Mutating a nanobody against a Sphingomonadales response regulator

The most distinctive residue at this site is an aspartate flanked by two glycines in a loop of the target, a response regulator from Sphingomonadales. None of the nanobodies described here was made or assayed, so the structures and binding effects are all predictions.

Target sequence: MTRVFIVEDEFLIAMEMESVVRDLGHECVGTADDLETALSRASAEIDVALVDVNLADGATGPVVGARLAQEFGAEVIFVTANPAQLGDGVDGALGAVEKPVSLTILKDVLNYLMAVRRGENPSPPEQLRLFDQS

Starting nanobody: EVQLVESGGGLVQAGGSLRLSCAASGFTFRDAIADWYRQAPGKQRVVVASIFEDGSTHYSNSVKGRFTISRDNAKNTVYLQMNSLKPEDTAVYYCAALILIIEINRFLLYWGQGTQVTVSS

Co-folded model of the target and the binder:
């Protein structure tokens, strides 16, 4: 079971992502819609964060992602319609998937992350663009 | 080399004002999201204000109407004007920027070292 934090400003999208996380047997430990709320609700219990680039306070998702990874130890995946805004990566974040994301894609991404956390060497799903962790 | 250097902190009486400065080298604030954070003793570091590439701003509820974030692109400096200061504003204030490093096409998060603000009653 993976503890998932969702950062998304569109309520129905956040609810759908939360539903998918639960259907896969994982826990949604919280949601947030902007930078201030994301950082105030974050904790070390987060295993994975799913973060949109464009939030209620602007394009603060990349800052949220970097902070969640560096300060709270979260594995950060951006889920966004605007992957070009991320260049080839964001400090500390693992990668990105482009919206719209199907149930199957989120399942494959979460299963990949679980395998990585277990110390396995899984193949990443095609839709997951991993950032270079130089 | 990217550096952020805060200045302008100090001791001030309640109701007073301070202006914090964050001078950047190695990149330009024009193309970055910049934030001010603060960390009170025994508390988590929290965001208080943000300024975006297009000049738009966002403030936490605790500082709205009292603090103003601004950017001077000619001086490559971001400011936090703090008015009507309260003892609750006592904290170390940090400047941060998420910067696109063009040579590697990646966003990196940089922090200043912080500047102390102490508001006495």
């Amino acid at each position: 079971m993976t503890r998932v934090f969702i950062v998304e400003d569109e309520f129905l999208i956040a609810m759908e992502m939360e539903s998918v996380v639960r259907d896969l047997g994982h826990e949604c430990v919280g949601t947030a819609d902007d930078l201030e709320t994301a950082l105030s609700r974050a904790s070390a219990e987060i295993d994975v964060a799913l973060v949109d680039v464009n939030l209620a306070d602007g394009a603060t998702g990349p800052v949220v992602g970097a902070r969640l990874a560096q300060e709270f130890g979260a594995e950060v995946i951006f889920v966004t319609a605007n992957p070009a805004q991320l260049g080839d990566g964001v400090d500390g974040a693992l990668g990105a998937v482009e919206k719209p994301v199907s149930l199957t894609i989120l399942k494959d991404v979460l299963n990949y992350l679980m395998a990585v956390r277990r110390g396995e060497n899984p193949s990443p799903p095609e839709q997951l663009r991993l950032f270079d962790q130089s | 080399e990217v550096q952020l250097v805060e200045s302008g902190g100090g001791l001030v009486q309640a109701g007073g004002s301070l202006r914090l400065s964050c001078a950047a080298s190695g990149f330009t604030f024009r193309d970055a999201i910049a934030d001010w954070y603060r960390q009170a003793p025994g508390k988590q570091r929290v965001v208080v204000a943000s300024i975006f590439e297009d000049g738009s701003t966002h403030y936490s509820n605790s500082v709205k109407g009292r603090f103003t974030i601004s950017r001077d692109n000619a001086k490559n400096t971001v400011y936090l004007q703090m008015n009507s200061l309260k003892p609750e504003d006592t904290a170390v204030y940090y400047c941060a920027a998420l910067i696109l490093i063009i040579e590697i096409n990646r966003f990196l998060l940089y922090w200043g070292q912080g500047t102390q603000v102490t508001v006495s009653s």

That aspartate is target D88. In the starting model, the binder's CDR3 ran along its loop and reached the helix carrying target V63, A66 and R67, while CDR2 met a second loop around target D57. Each trial mutated the best binder so far, which I'll call the template.

Trial 1 was N105R in CDR3, and here's the deal with that variant: it was predicted to bind worse. The asparagine had rested against target G87 and D88, making a backbone-to-backbone hydrogen bond and a further hydrogen bond with D88. Arginine gave no reliable pose. A positive charge beside an aspartate sounds attractive, but the short amide probably fit this turn better.

Trial 2, L108K in CDR3, was likely a wash for predicted binding. Lysine lay against target D91 as leucine had, without forming a salt bridge, and binder Y37 lost touch with target L39. The template kept its leucine.

In trial 3, H58R in CDR2 made the modelled binder neither tighter nor looser than the template. Arginine kept the histidine's contact with target D57 and added a salt bridge to target D34, while binder F52 came away from target G58. The new charge pair may have barely repaid the cost of shedding water, and the mutation was dropped.

Trial 4, L109R in CDR3, was computed to be unfavorable for binding. Leucine had leaned on target A66 and R67, with its backbone hydrogen-bonded to target D91. The variant could not be placed with confidence, perhaps because it brought a positive charge up against R67.

What F107Y produced in trial 5 was weaker predicted binding. This CDR3 phenylalanine had nestled against target L86 and V90 while its backbone paired with target G89 and D91. Tyrosine left the pose uncertain, and my inference is that its hydroxyl was poorly accommodated in that greasy spot.

Trial 6 was N105V, and the deal with this variant was far worse predicted binding. No dependable pose emerged. Valine's side chain cannot hydrogen-bond to target D88, and its branching may disturb the backbone pairing. Together with the arginine result, this suggests that both the shape and the polarity of asparagine mattered.

Trial 7 paired D35F in CDR1 with F52Y in CDR2, and the prediction was a likely setback. Binder D35 had only grazed target L35 and V63, whereas F52 had covered target D57, G58 and T60. Both mutations added bulk, but with no trustworthy pose and neither tried alone, the blame cannot be assigned.

In trial 8, H58N made the modelled binder tighter than the template. Asparagine touched target D57 just as histidine had, and binder Y37 lost its contact with target L39, so the contacts don't explain the gain. This variant became the template.

Trial 9 combined N58R with F107Y and was predicted to be unfavorable for binding. The template had held binder N58 against target D57 and F107 against target L86 and V90, but the variant had no convincing placement. F107Y had already hurt alone, which makes it a suspect, though losing the asparagine could also have contributed.

What F52L produced in trial 10 was far tighter predicted binding. Phenylalanine had contacted target G58 and T60 in the template, while leucine touched only G58. Elsewhere, hydrogen bonds formed from binder N58 to the backbone of target D57, from the binder's L109 backbone to target D91 (as in the starting model), and from framework W111 to target Q70. The smaller side chain plausibly let the nanobody settle more snugly. L52 joined N58 in the template.

Trial 11 was L52W, and here's the deal: it was expected to bind far worse. Where leucine had sat against target G58, tryptophan yielded no credible pose. A glycine presents essentially bare backbone, so there was probably no pocket for a large ring.

Trial 12, L109M, was likely a setback for computed binding. Methionine kept the contact with target R67 and the backbone hydrogen bond to target D91, but lost target A66. New framework contacts, from binder V47 to target L39 and binder S60 to target E36, did not compensate. Since arginine also fared worse here, leucine's branched, nonpolar shape seems to suit this helix.

In trial 13, F107L with L108K made the modelled binder looser than the template. Both positions kept their contacts, and binder R106 gained a salt bridge with target D91. However, the hydrogen bonds from binder L109 to target D91 and binder W111 to target Q70 disappeared. L108K alone had been neutral on an earlier template, which points tentatively to the missing aromatic ring. Neither mutation was kept.

Trial 14, the reversion N58H, was predicted to be strongly unfavorable for binding. Histidine retained both the contact with target D57 and the hydrogen bond to its backbone, leaving the large drop unexplained. The direction agreed with trial 8, and asparagine stayed.

What F29V and I33Q, both in CDR1, produced in trial 15 was tighter predicted binding. Position 29 had no lasting contact with the target before or after, and glutamine lay against target V63 as isoleucine had. The hydrogen bonds from binder L109 to target D91 and binder W111 to target Q70 were lost, so those were apparently dispensable. The contacts don't account for the gain, and neither mutation can claim it alone. Both were kept.

The best design carried F29V, I33Q, F52L and H58N. It had a confidently modelled interface and was predicted to bind far better than the starting nanobody.

Final sequence: EVQLVESGGGLVQAGGSLRLSCAASGFTVRDAQADWYRQAPGKQRVVVASILEDGSTNYSNSVKGRFTISRDNAKNTVYLQMNSLKPEDTAVYYCAALILIIEINRFLLYWGQGTQVTVSS

The predictions favor a binder whose CDR3 pairs backbone to backbone with the target loop from D88 to D91. On the binder, that means a short amide at N105 for target D88, a plain aromatic ring at F107 for target L86 and V90, and a branched hydrophobe at L109 for target A66 and R67. In CDR2 they favor modest size, with leucine at 52 against target G58 and T60 and asparagine at 58 beside target D57. Binder V29 and Q33 are supported only as a pair, and binder V47, L98, R106 and W111 made contacts but were never varied.

The predictions argue against arginine or valine at binder position 105, tyrosine at 107, arginine or methionine at 109, tryptophan at 52 and histidine at 58. Although the site is rich in acidic residues, no trial that added arginine or lysine improved predicted binding, so the models favor side chains that fit closely over extra positive charge.

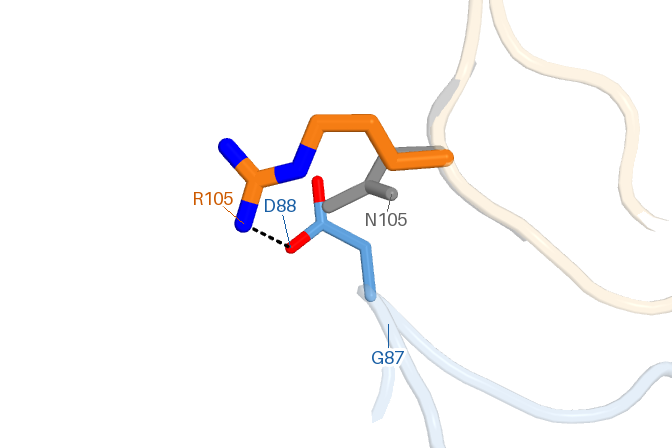
N105R is shown with target G87 and D88, with the old side chain gray, the new one orange and the target's residues blue. In every panel, a dashed line is a polar contact in that particular model; the text goes by what most predictions agree on, which may be fewer bonds.



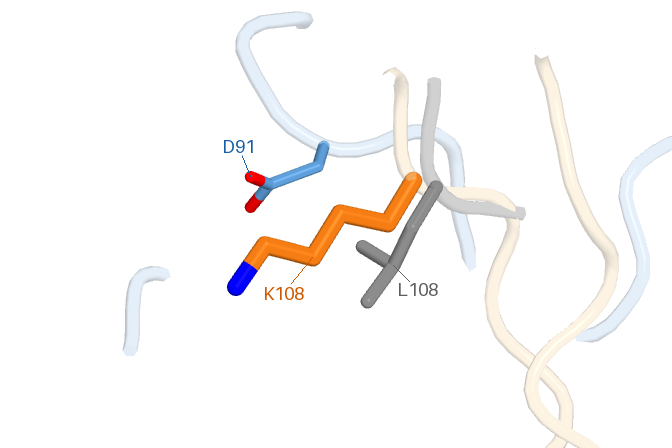
L108K is shown beside target D91.



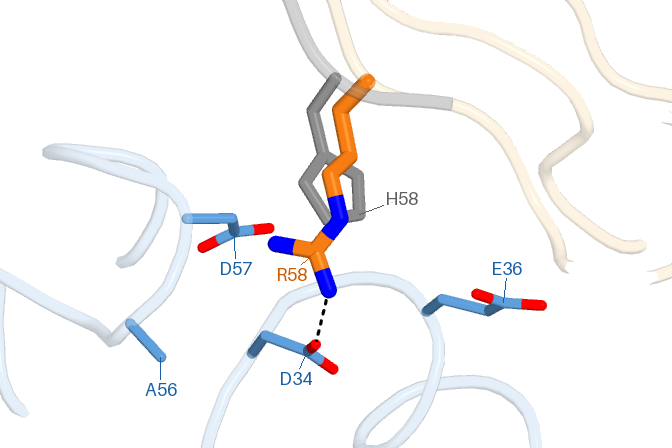
H58R is shown with target D34, E36 and D57.



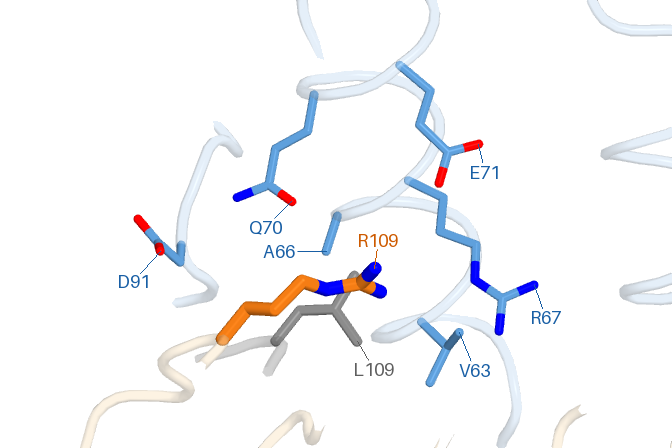
L109R is shown with target A66, R67 and D91.



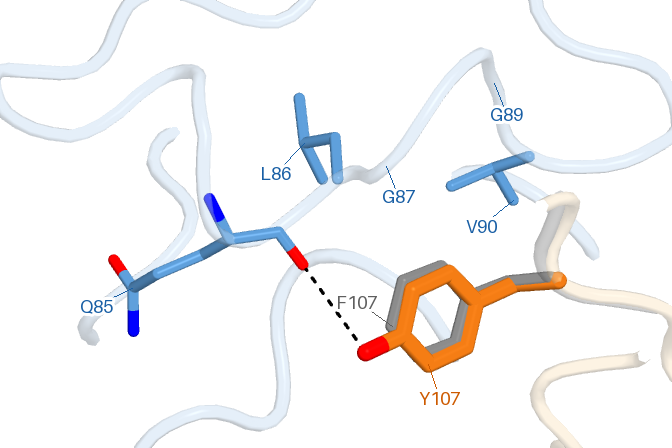
F107Y is shown with target L86, G89 and V90.



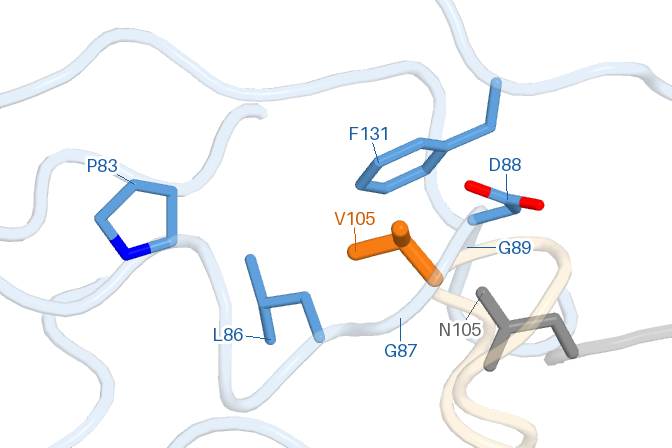
N105V is laid onto the earlier design's pose, near target G87, D88 and G89.



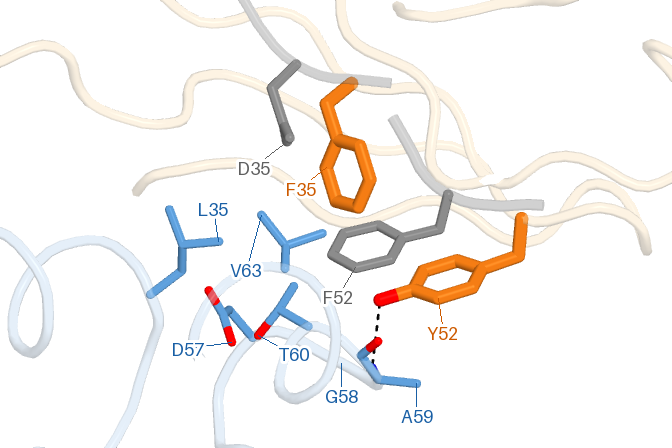
D35F and F52Y are shown with target L35, D57, G58, T60 and V63.



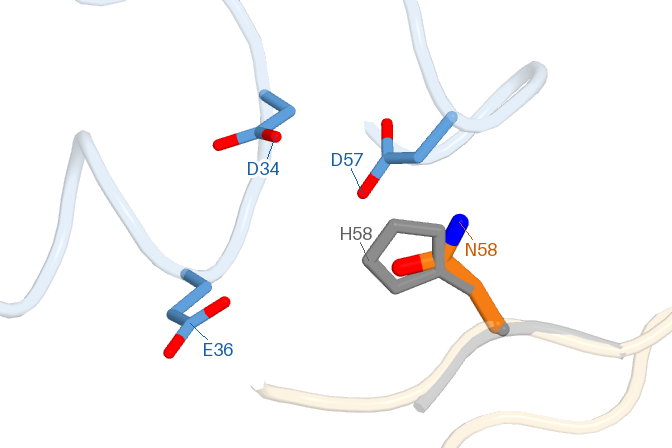
H58N is shown with target D34, E36 and D57.



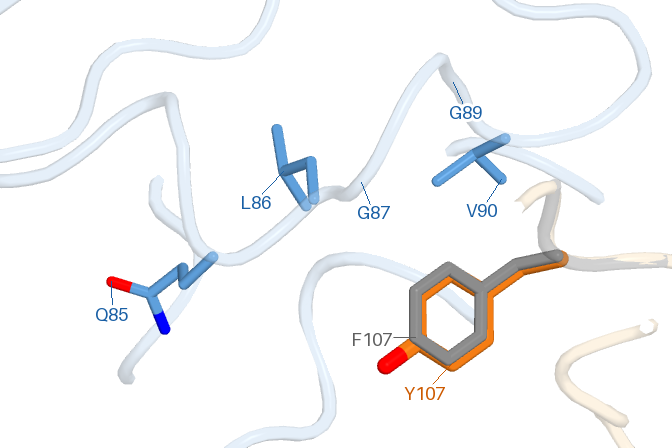
F107Y from trial 9 is shown with target L86, G89 and V90.



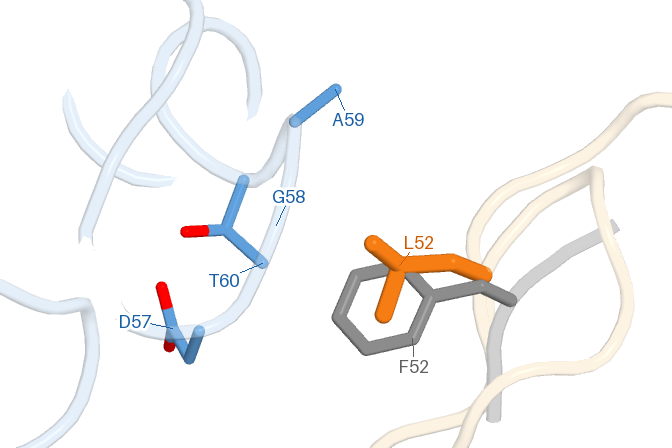
F52L is shown with target D57 through T60.



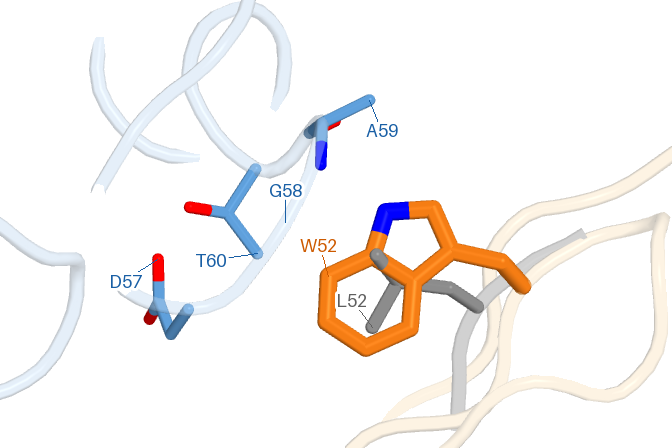
L52W is shown with target D57 through T60.



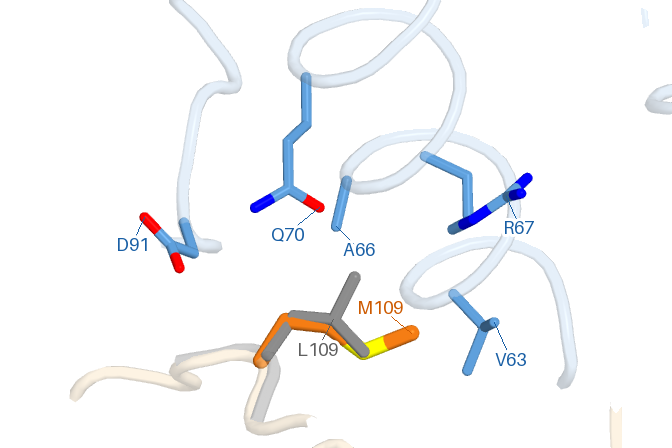
L109M is shown with target A66, R67 and D91.



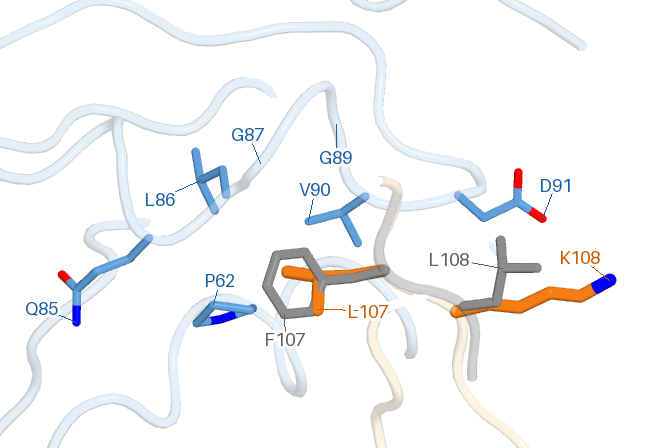
F107L and L108K are shown with target L86, V90 and D91.



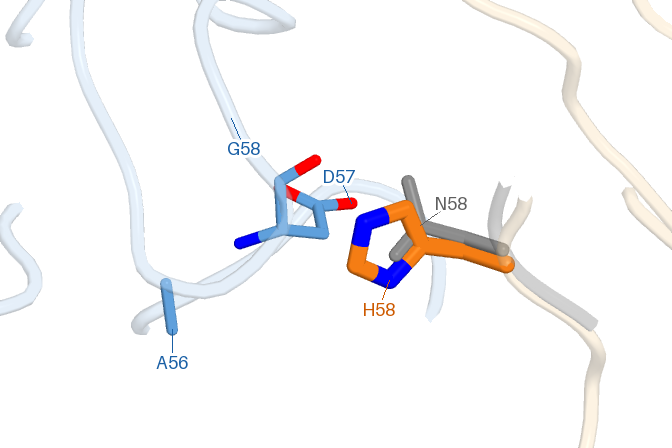
N58H is shown with target A56, D57 and G58.



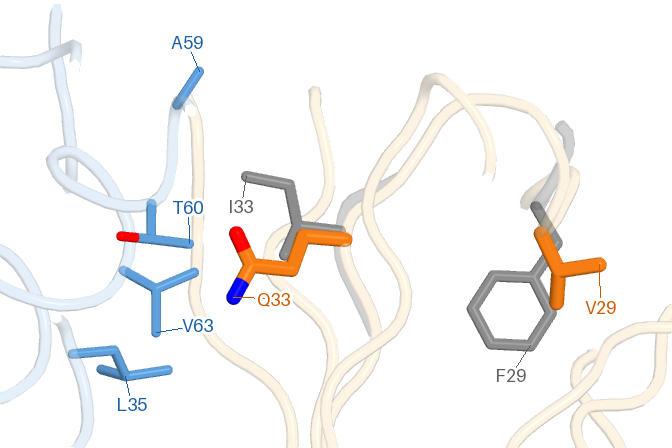
F29V and I33Q are shown with target L35, T60 and V63.



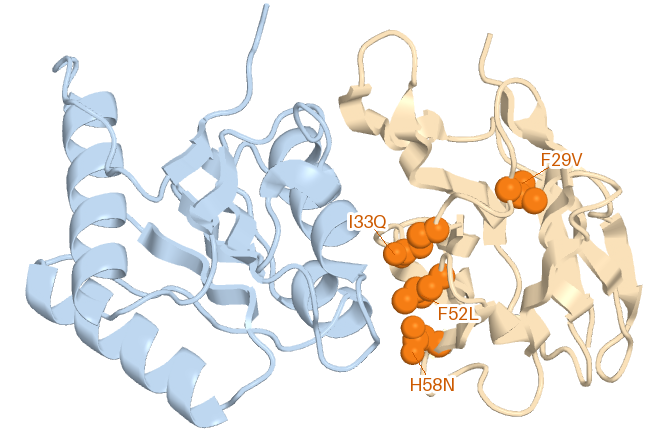
The whole final complex has the target in pale blue and the binder in pale orange, with side chains that differ from the start as orange spheres.